# A nanobody against a Clostridium HNH domain-containing protein

The surface this nanobody covers on its target, an HNH domain-containing protein from Clostridium, combines helices and loops, with hydrophobic side chains lying among charged ones. All structures and binding outcomes here come from computation, and none has been measured.

Target sequence: MKKCRVCGRSSGVELHHIVKRSQCRAMIKAPINHIYLCSDCHRGTKGVHGREGHALDIQLKLALQKELFKLFNKEYYHKDEIEQLLRIDRKDVDMLVKTLRWQQEGYEKIDIIRMCMGGILYSK

Starting nanobody: QVQLVESGGGLVQVGGSLRLSCVVSGSIKNLVYMGWYRQAPGKRREMVADIIFEESTNYAGSVKGRFTISRDNAKKTSYLQMNNVKPEDTGVYYCRLINRNSYWGQGTQVTVSS

Predicted structure:
Amino acid sequence: MKKCRVCGRSSGVELHHIVKRSQCRAMIKAPINHIYLCSDCHRGTKGVHGREGHALDIQLKLALQKELFKLFNKEYYHKDEIEQLLRIDRKDVDMLVKTLRWQQEGYEKIDIIRMCMGGILYSK
Amino acid sequence: QVQLVESGGGLVQVGGSLRLSCVVSGSIKNLVYMGWYRQAPGKRREMVADIIFEESTNYAGSVKGRFTISRDNAKKTSYLQMNNVKPEDTGVYYCRLINRNSYWGQGTQVTVSS
Repeated sequence: MKKCRVCGRSSGVELHHIVKRSQCRAMIKAPINHIYLCSDCHRGTKGVHGREGHALDIQLKLALQKELFKLFNKEYYHKDEIEQLLRIDRKDVDMLVKTLRWQQEGYEKIDIIRMCMGGILYSK
Repeated sequence: QVQLVESGGGLVQVGGSLRLSCVVSGSIKNLVYMGWYRQAPGKRREMVADIIFEESTNYAGSVKGRFTISRDNAKKTSYLQMNNVKPEDTGVYYCRLINRNSYWGQGTQVTVSS
């Protein structure tokens, strides 16, 4: 049963992409980037898309960033490992890392996470 | 303009201790990630320790239990306390800051002698 990530309500939940397509297209299909929100938490005044929703949006982005640090627990990853961990296809991985410097060991964890978050690291 | 300046490097005897500092200057609001990296002669630069949000610290296996990363946000400074140093800790130590950009310091030499 799908539940609202914020309030726990089970009815009327909708899919929300924590990192938007305009922020990182490569993350749109990544399951870690998907949550469900009830109508109030999604589109209400203080909901993520609402007039006063910035605080909730930042909270959700911080939670995703924290989960990404748990997911990427090695220092370096090759593209196939990124594919497996994020569950996105190779085209999305190529897009994600295209501006990053490649090294023999692969791509560095912190740069991968930064790109997953749309090129920045969030703080409170 | 953001600059990172490392200090505290030098010569230290095996088993000894050394404390490195990295001072961040310039207009910067977001100290989300601060890390210490090192590069030994003939080797690649490697992560040694990092700290995220003042909450989470992470260490390379080779330094865990011997090194401690910390930071003082009021002074915009990151510290690497190096205890019980070994010859393999010899190298140039670089501090890194990531917010919207990735910034590196110029490095400070640490040499471990017997």

Residues are numbered sequentially along each chain, not by an antibody scheme. At the start, the binder's CDR1 and CDR3 meet around the target's L121, CDR2 lies against L62 and F69, and framework residues reach E75, Q104, E105 and E108. Each mutant carries one binder edit and is compared with the baseline, the best design so far.

## The CDR3 loop

How does predicted affinity respond to R100->E? It falls sharply. The binder's R100 rests against the target's I120, but with glutamate the complex can no longer be modelled with confidence. Charge reversal may be poorly tolerated on a surface that includes the acidic E108 and D111, though no contact shows this.

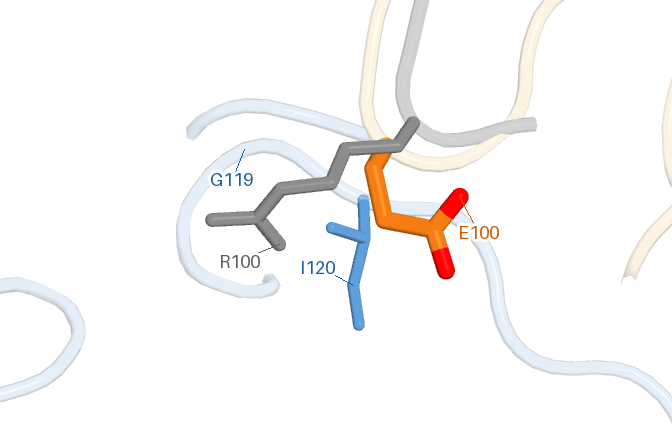
R100->E beside the target's G119 and I120, with the old side chain in gray, the new one in orange and target residues in blue. Dashes in these pictures mark polar contacts in a single prediction; the text follows the consensus of the predictions, so the two can differ.

Does I98->W make a better or a worse binder? A much worse one, by prediction. Isoleucine sits against the target's I110, R114 and L121, whereas the tryptophan mutant finds no reliable placement. Its double ring is probably too large for the space.

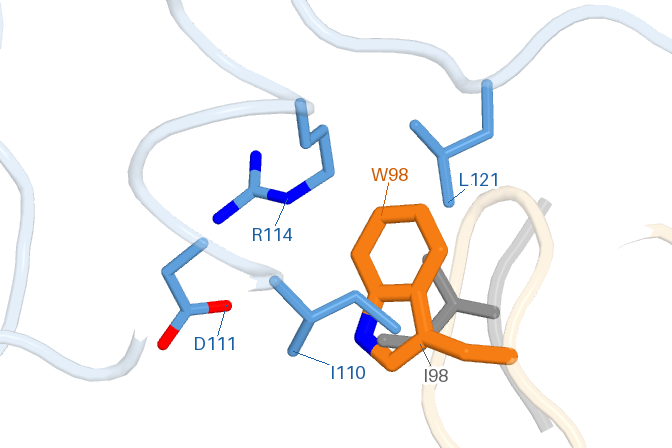
I98->W with the target's I110, D111, R114 and L121.

True or false: N99->P boosts predicted affinity? False; it stays about level. Both residues form a backbone hydrogen bond with the target's L121, which proline can still accept through its carbonyl. The binder's F53 loses touch with the target's S123 at little apparent cost, and the baseline keeps N99.

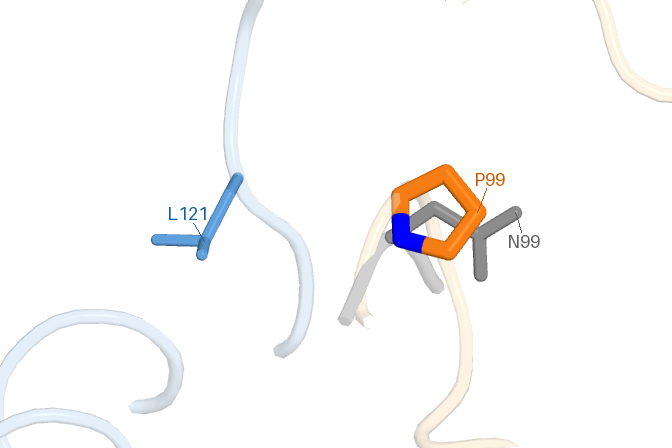
N99->P with the target's L121.

## CDR1 and CDR3 around the target's L121

What affinity change is expected from V32->P in CDR1? An increase, and this mutant becomes the baseline. Valine touches the target's L121, Y122 and S123, while proline keeps L121 and S123 and gives up Y122. Since it adds no partner, the benefit may come from its compact ring holding the loop in a suitable shape.

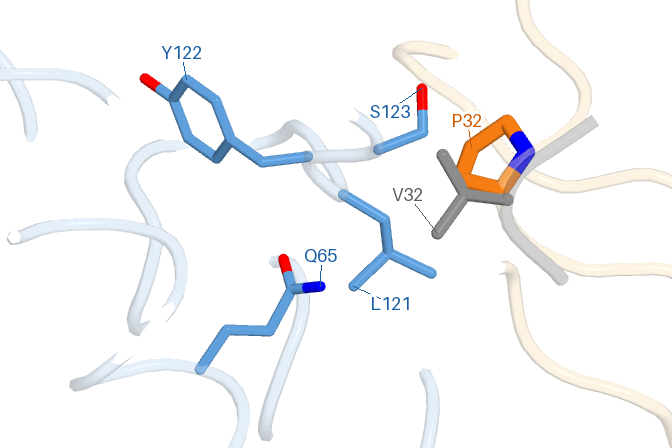
V32->P with the target's Q65, L121, Y122 and S123.

What happens to predicted affinity with P32->L? It drops steeply. Proline nestles against the target's L121 and S123, but with leucine the binder's position becomes uncertain. Leucine is hydrophobic too, so its greater reach and freer backbone are the likelier problems.

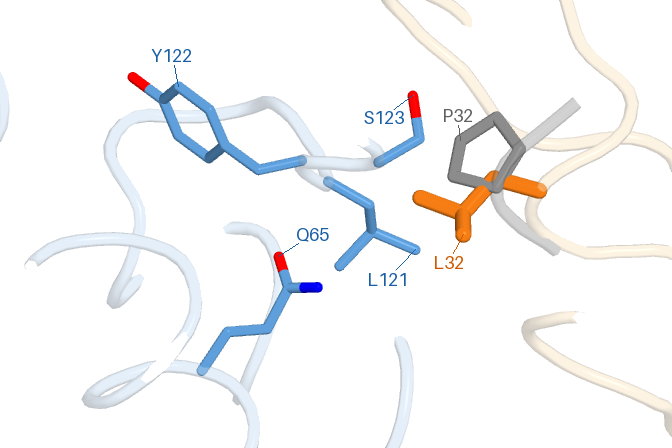
P32->L with the target's Q65, L121, Y122 and S123.

Is the binder better or worse after R100->T in CDR3? Worse, in the model. Threonine still touches the target's I120, so the contacts alone do not explain the loss. With the glutamate result, it suggests that arginine's length, its positive charge or both are useful here.

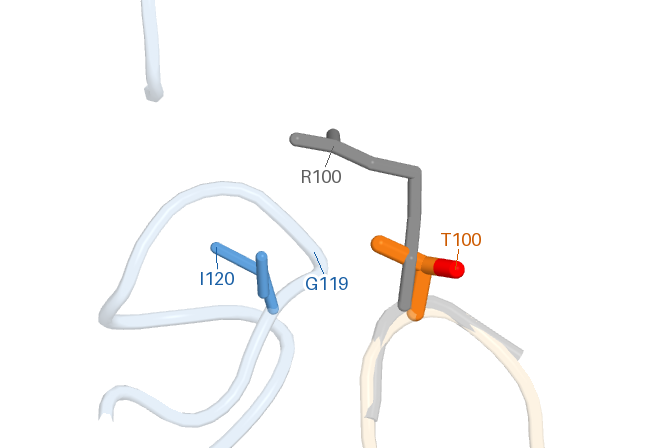
R100->T with the target's G119 and I120.

Is it true that I98->L raises predicted affinity? No, it lowers it. In this baseline, isoleucine contacts the target's I110 and L121, and leucine adds R114. However, the binder's neighbouring N99 loses its backbone hydrogen bond to L121. Leucine branches farther from the backbone and may nudge CDR3 out of alignment.

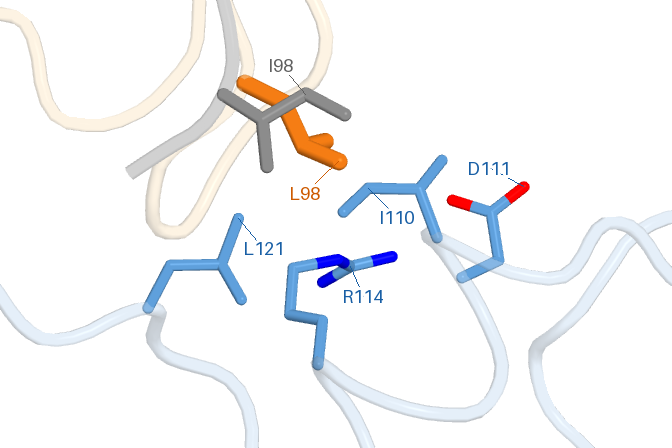
I98->L with the target's I110, D111, R114 and L121.

What change in affinity should we expect from N30->H in CDR1? None to speak of, so N30 stays. Asparagine and histidine each only graze the target's S123. A position so lightly engaged plausibly has little to gain or lose from this swap.

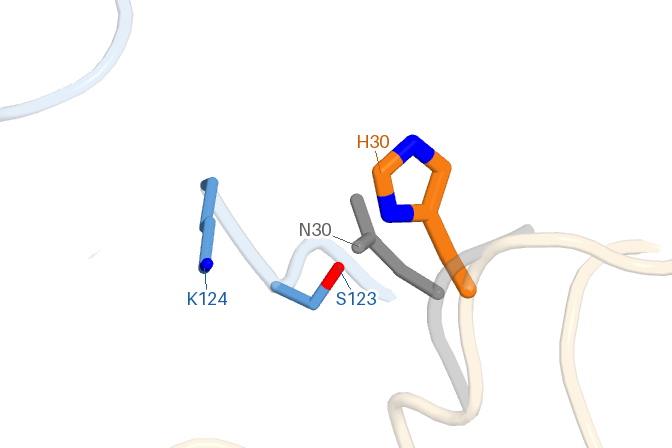
N30->H with the target's S123 and K124.

Where does I98->V take predicted affinity? Far higher, and valine joins P32 in the baseline. It keeps isoleucine's contacts with the target's I110 and L121, while the binder's framework Y37 loses its hydrogen bond to the target's E108. No new contact explains the gain. Valine retains isoleucine's branching next to the backbone with one carbon fewer, so it may fit a tight space that suits leucine and tryptophan poorly.

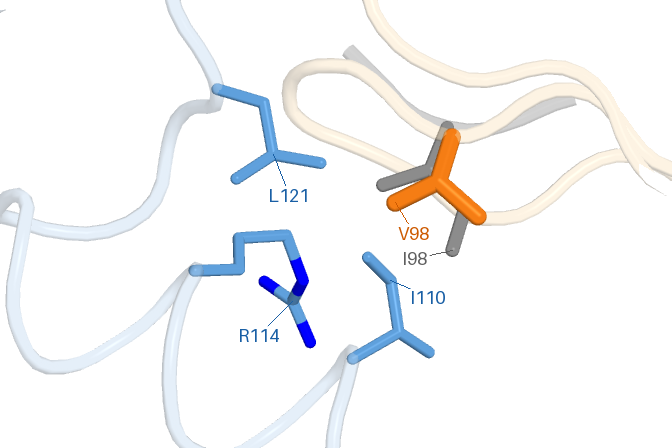
I98->V with the target's I110, R114 and L121.

With V98 in place, does P32->L give a better or a worse binder? A far worse one is predicted. Leucine touches the target's L121 but loses proline's contact with S123, and the binder's F53 loses S123 as well. The binder's Y37 regains its hydrogen bond to the target's E108 and rests against it, without rescuing the mutant. Leucine thus fares badly on both backgrounds, perhaps because its bulk shifts the binder.

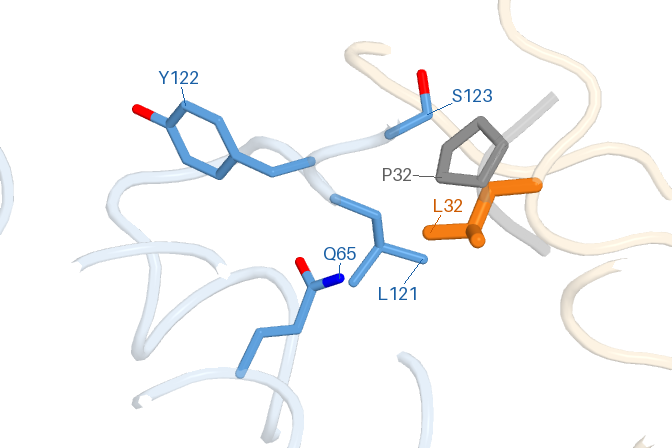
P32->L with the target's Q65, L121, Y122 and S123.

True or false: P32->T strengthens predicted binding? False; it weakens it. Threonine reaches the target's L121 and S123 just as proline does, leaving no lost contact to blame. It is compact, but it lacks the ring's restraint and brings a polar hydroxyl near a leucine, either of which could account for the decline.

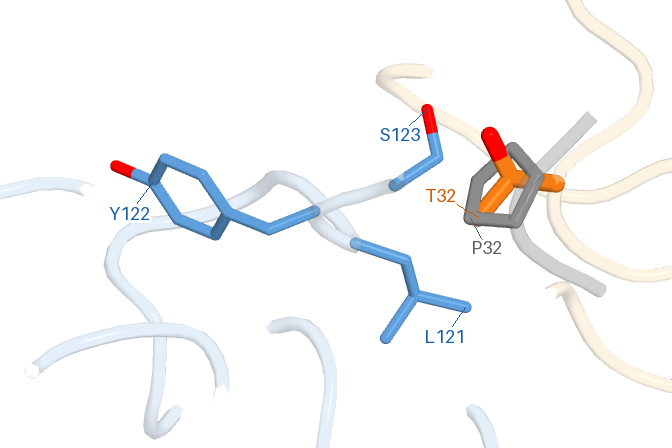
P32->T with the target's L121, Y122 and S123.

What is the expected affinity change for N99->Y? Essentially none, and the baseline stands. Tyrosine preserves the backbone hydrogen bond to the target's L121 and adds contact with I120, while the binder's N30 gains a hydrogen bond to the target's S123. Asparagine, proline and tyrosine all give comparable results, which suggests that this position works mainly through its backbone.

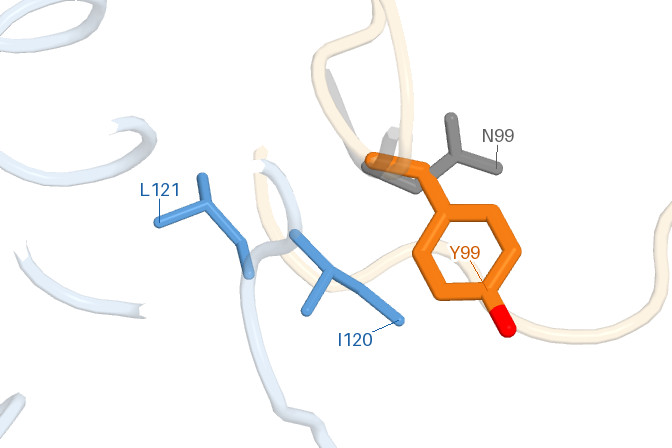
N99->Y with the target's I120 and L121.

## CDR2 and neighbouring CDR1

How does I52->F in CDR2 alter predicted affinity? It lowers it. Both side chains lie against the target's F69, so the contacts leave the loss unexplained. Aromatic rings can pair well, but they need room and a suitable angle, which this spot may not offer.

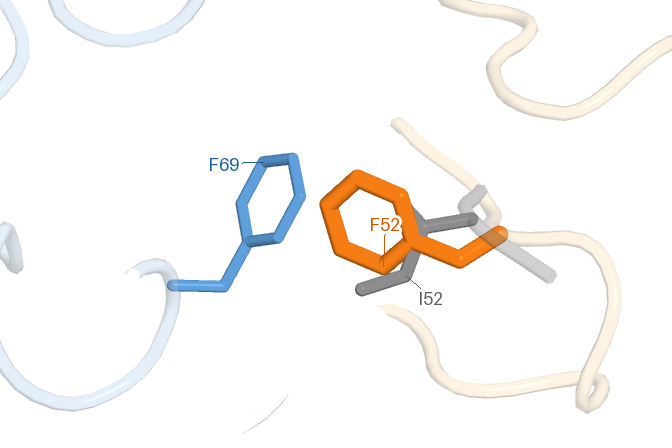
I52->F with the target's F69.

Would P32->H leave us with a better or a worse binder? Much worse, according to the prediction. Histidine keeps proline's contacts with the target's L121 and S123, adds Y122, and hydrogen-bonds to the backbone of L121. Those additions apparently cannot offset replacing a small, rigid residue with a larger, polar one. A richer set of contacts need not mean a better fit.

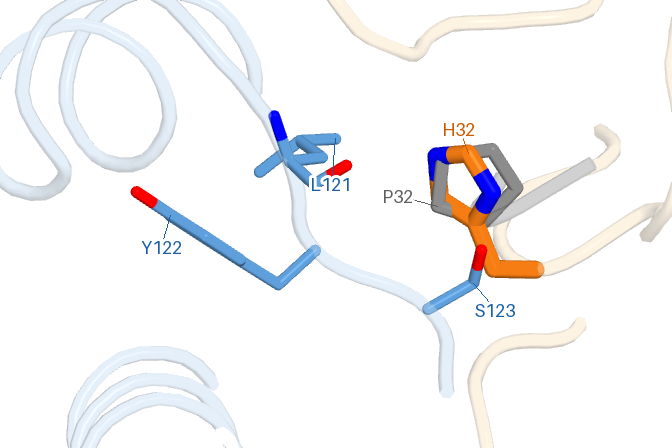
P32->H with the target's L121, Y122 and S123.

Is it true that Y33->F in CDR1 lifts predicted affinity? No, it holds about steady, and Y33 is kept. Either ring lies against the target's I110 and L121, so the hydroxyl seems dispensable. The binder's framework R44 gains a hydrogen bond to the target's Q104 with no clear overall benefit.

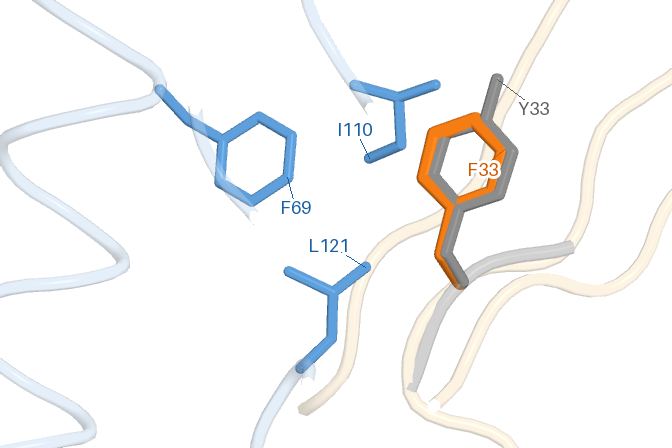
Y33->F with the target's F69, I110 and L121.

What affinity change is expected for E54->D in CDR2? An increase, so aspartate enters the baseline. Glutamate forms a salt bridge with the target's K66, and aspartate keeps that bridge while also fitting against the lysine. Elsewhere, the binder's F53 gains contact with the target's Q65, N30 hydrogen-bonds to S123 and R44 to Q104, while P32 loses S123. Those hydrogen bonds also appear in mutants that stay level, so the likelier explanation is that the shorter acid draws CDR2 closer to the helix.

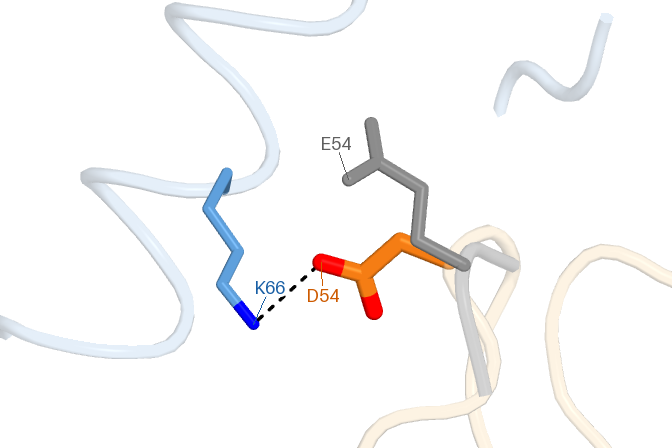
E54->D with the target's K66.

## What this target wants from a binder

The best design carries V32->P, I98->V and E54->D. It is predicted to bind far better than the starting nanobody, with a confidently modelled interface.

Final sequence: QVQLVESGGGLVQVGGSLRLSCVVSGSIKNLPYMGWYRQAPGKRREMVADIIFDESTNYAGSVKGRFTISRDNAKKTSYLQMNNVKPEDTGVYYCRLVNRNSYWGQGTQVTVSS

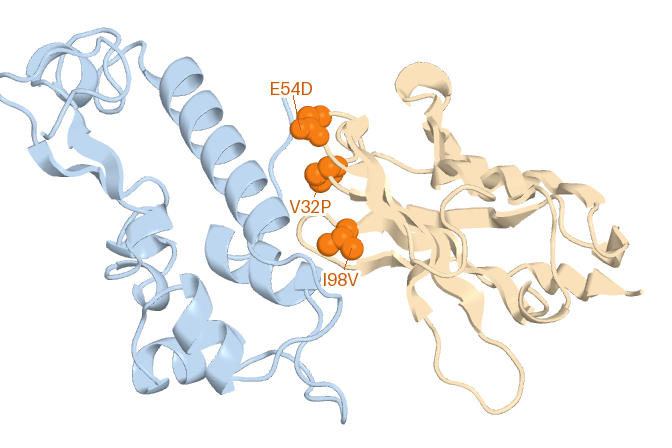
The whole final complex, with the target in pale blue, the binder in pale orange and the side chains that differ from the start as orange spheres.

The predictions favor compact residues around the target's L121: proline at binder position 32 and valine at 98, which also meets the target's I110. Beside them, position 33 accepts tyrosine or phenylalanine. Position 99 tolerates quite different side chains while its backbone bond to L121 persists. Position 100 does best with arginine, which lies against the target's I120 and, in the final model, hydrogen-bonds through its backbone to R114.

In CDR2, the predictions favor isoleucine at 52 against the target's F69 and a short acid at 54 against K66. The binder's F53 spreads across the target's L62, Q65, K66, F69 and S123, while the binder's R44 and R96 form salt bridges with E105 and E108 respectively. These three binder positions are never varied, so their importance is inferred from structure alone.

The predictions argue against leucine, histidine or threonine at 32, leucine or tryptophan at 98, phenylalanine at 52, and glutamate or threonine at 100. On this surface, they favor a close fit over added bulk or extra contacts.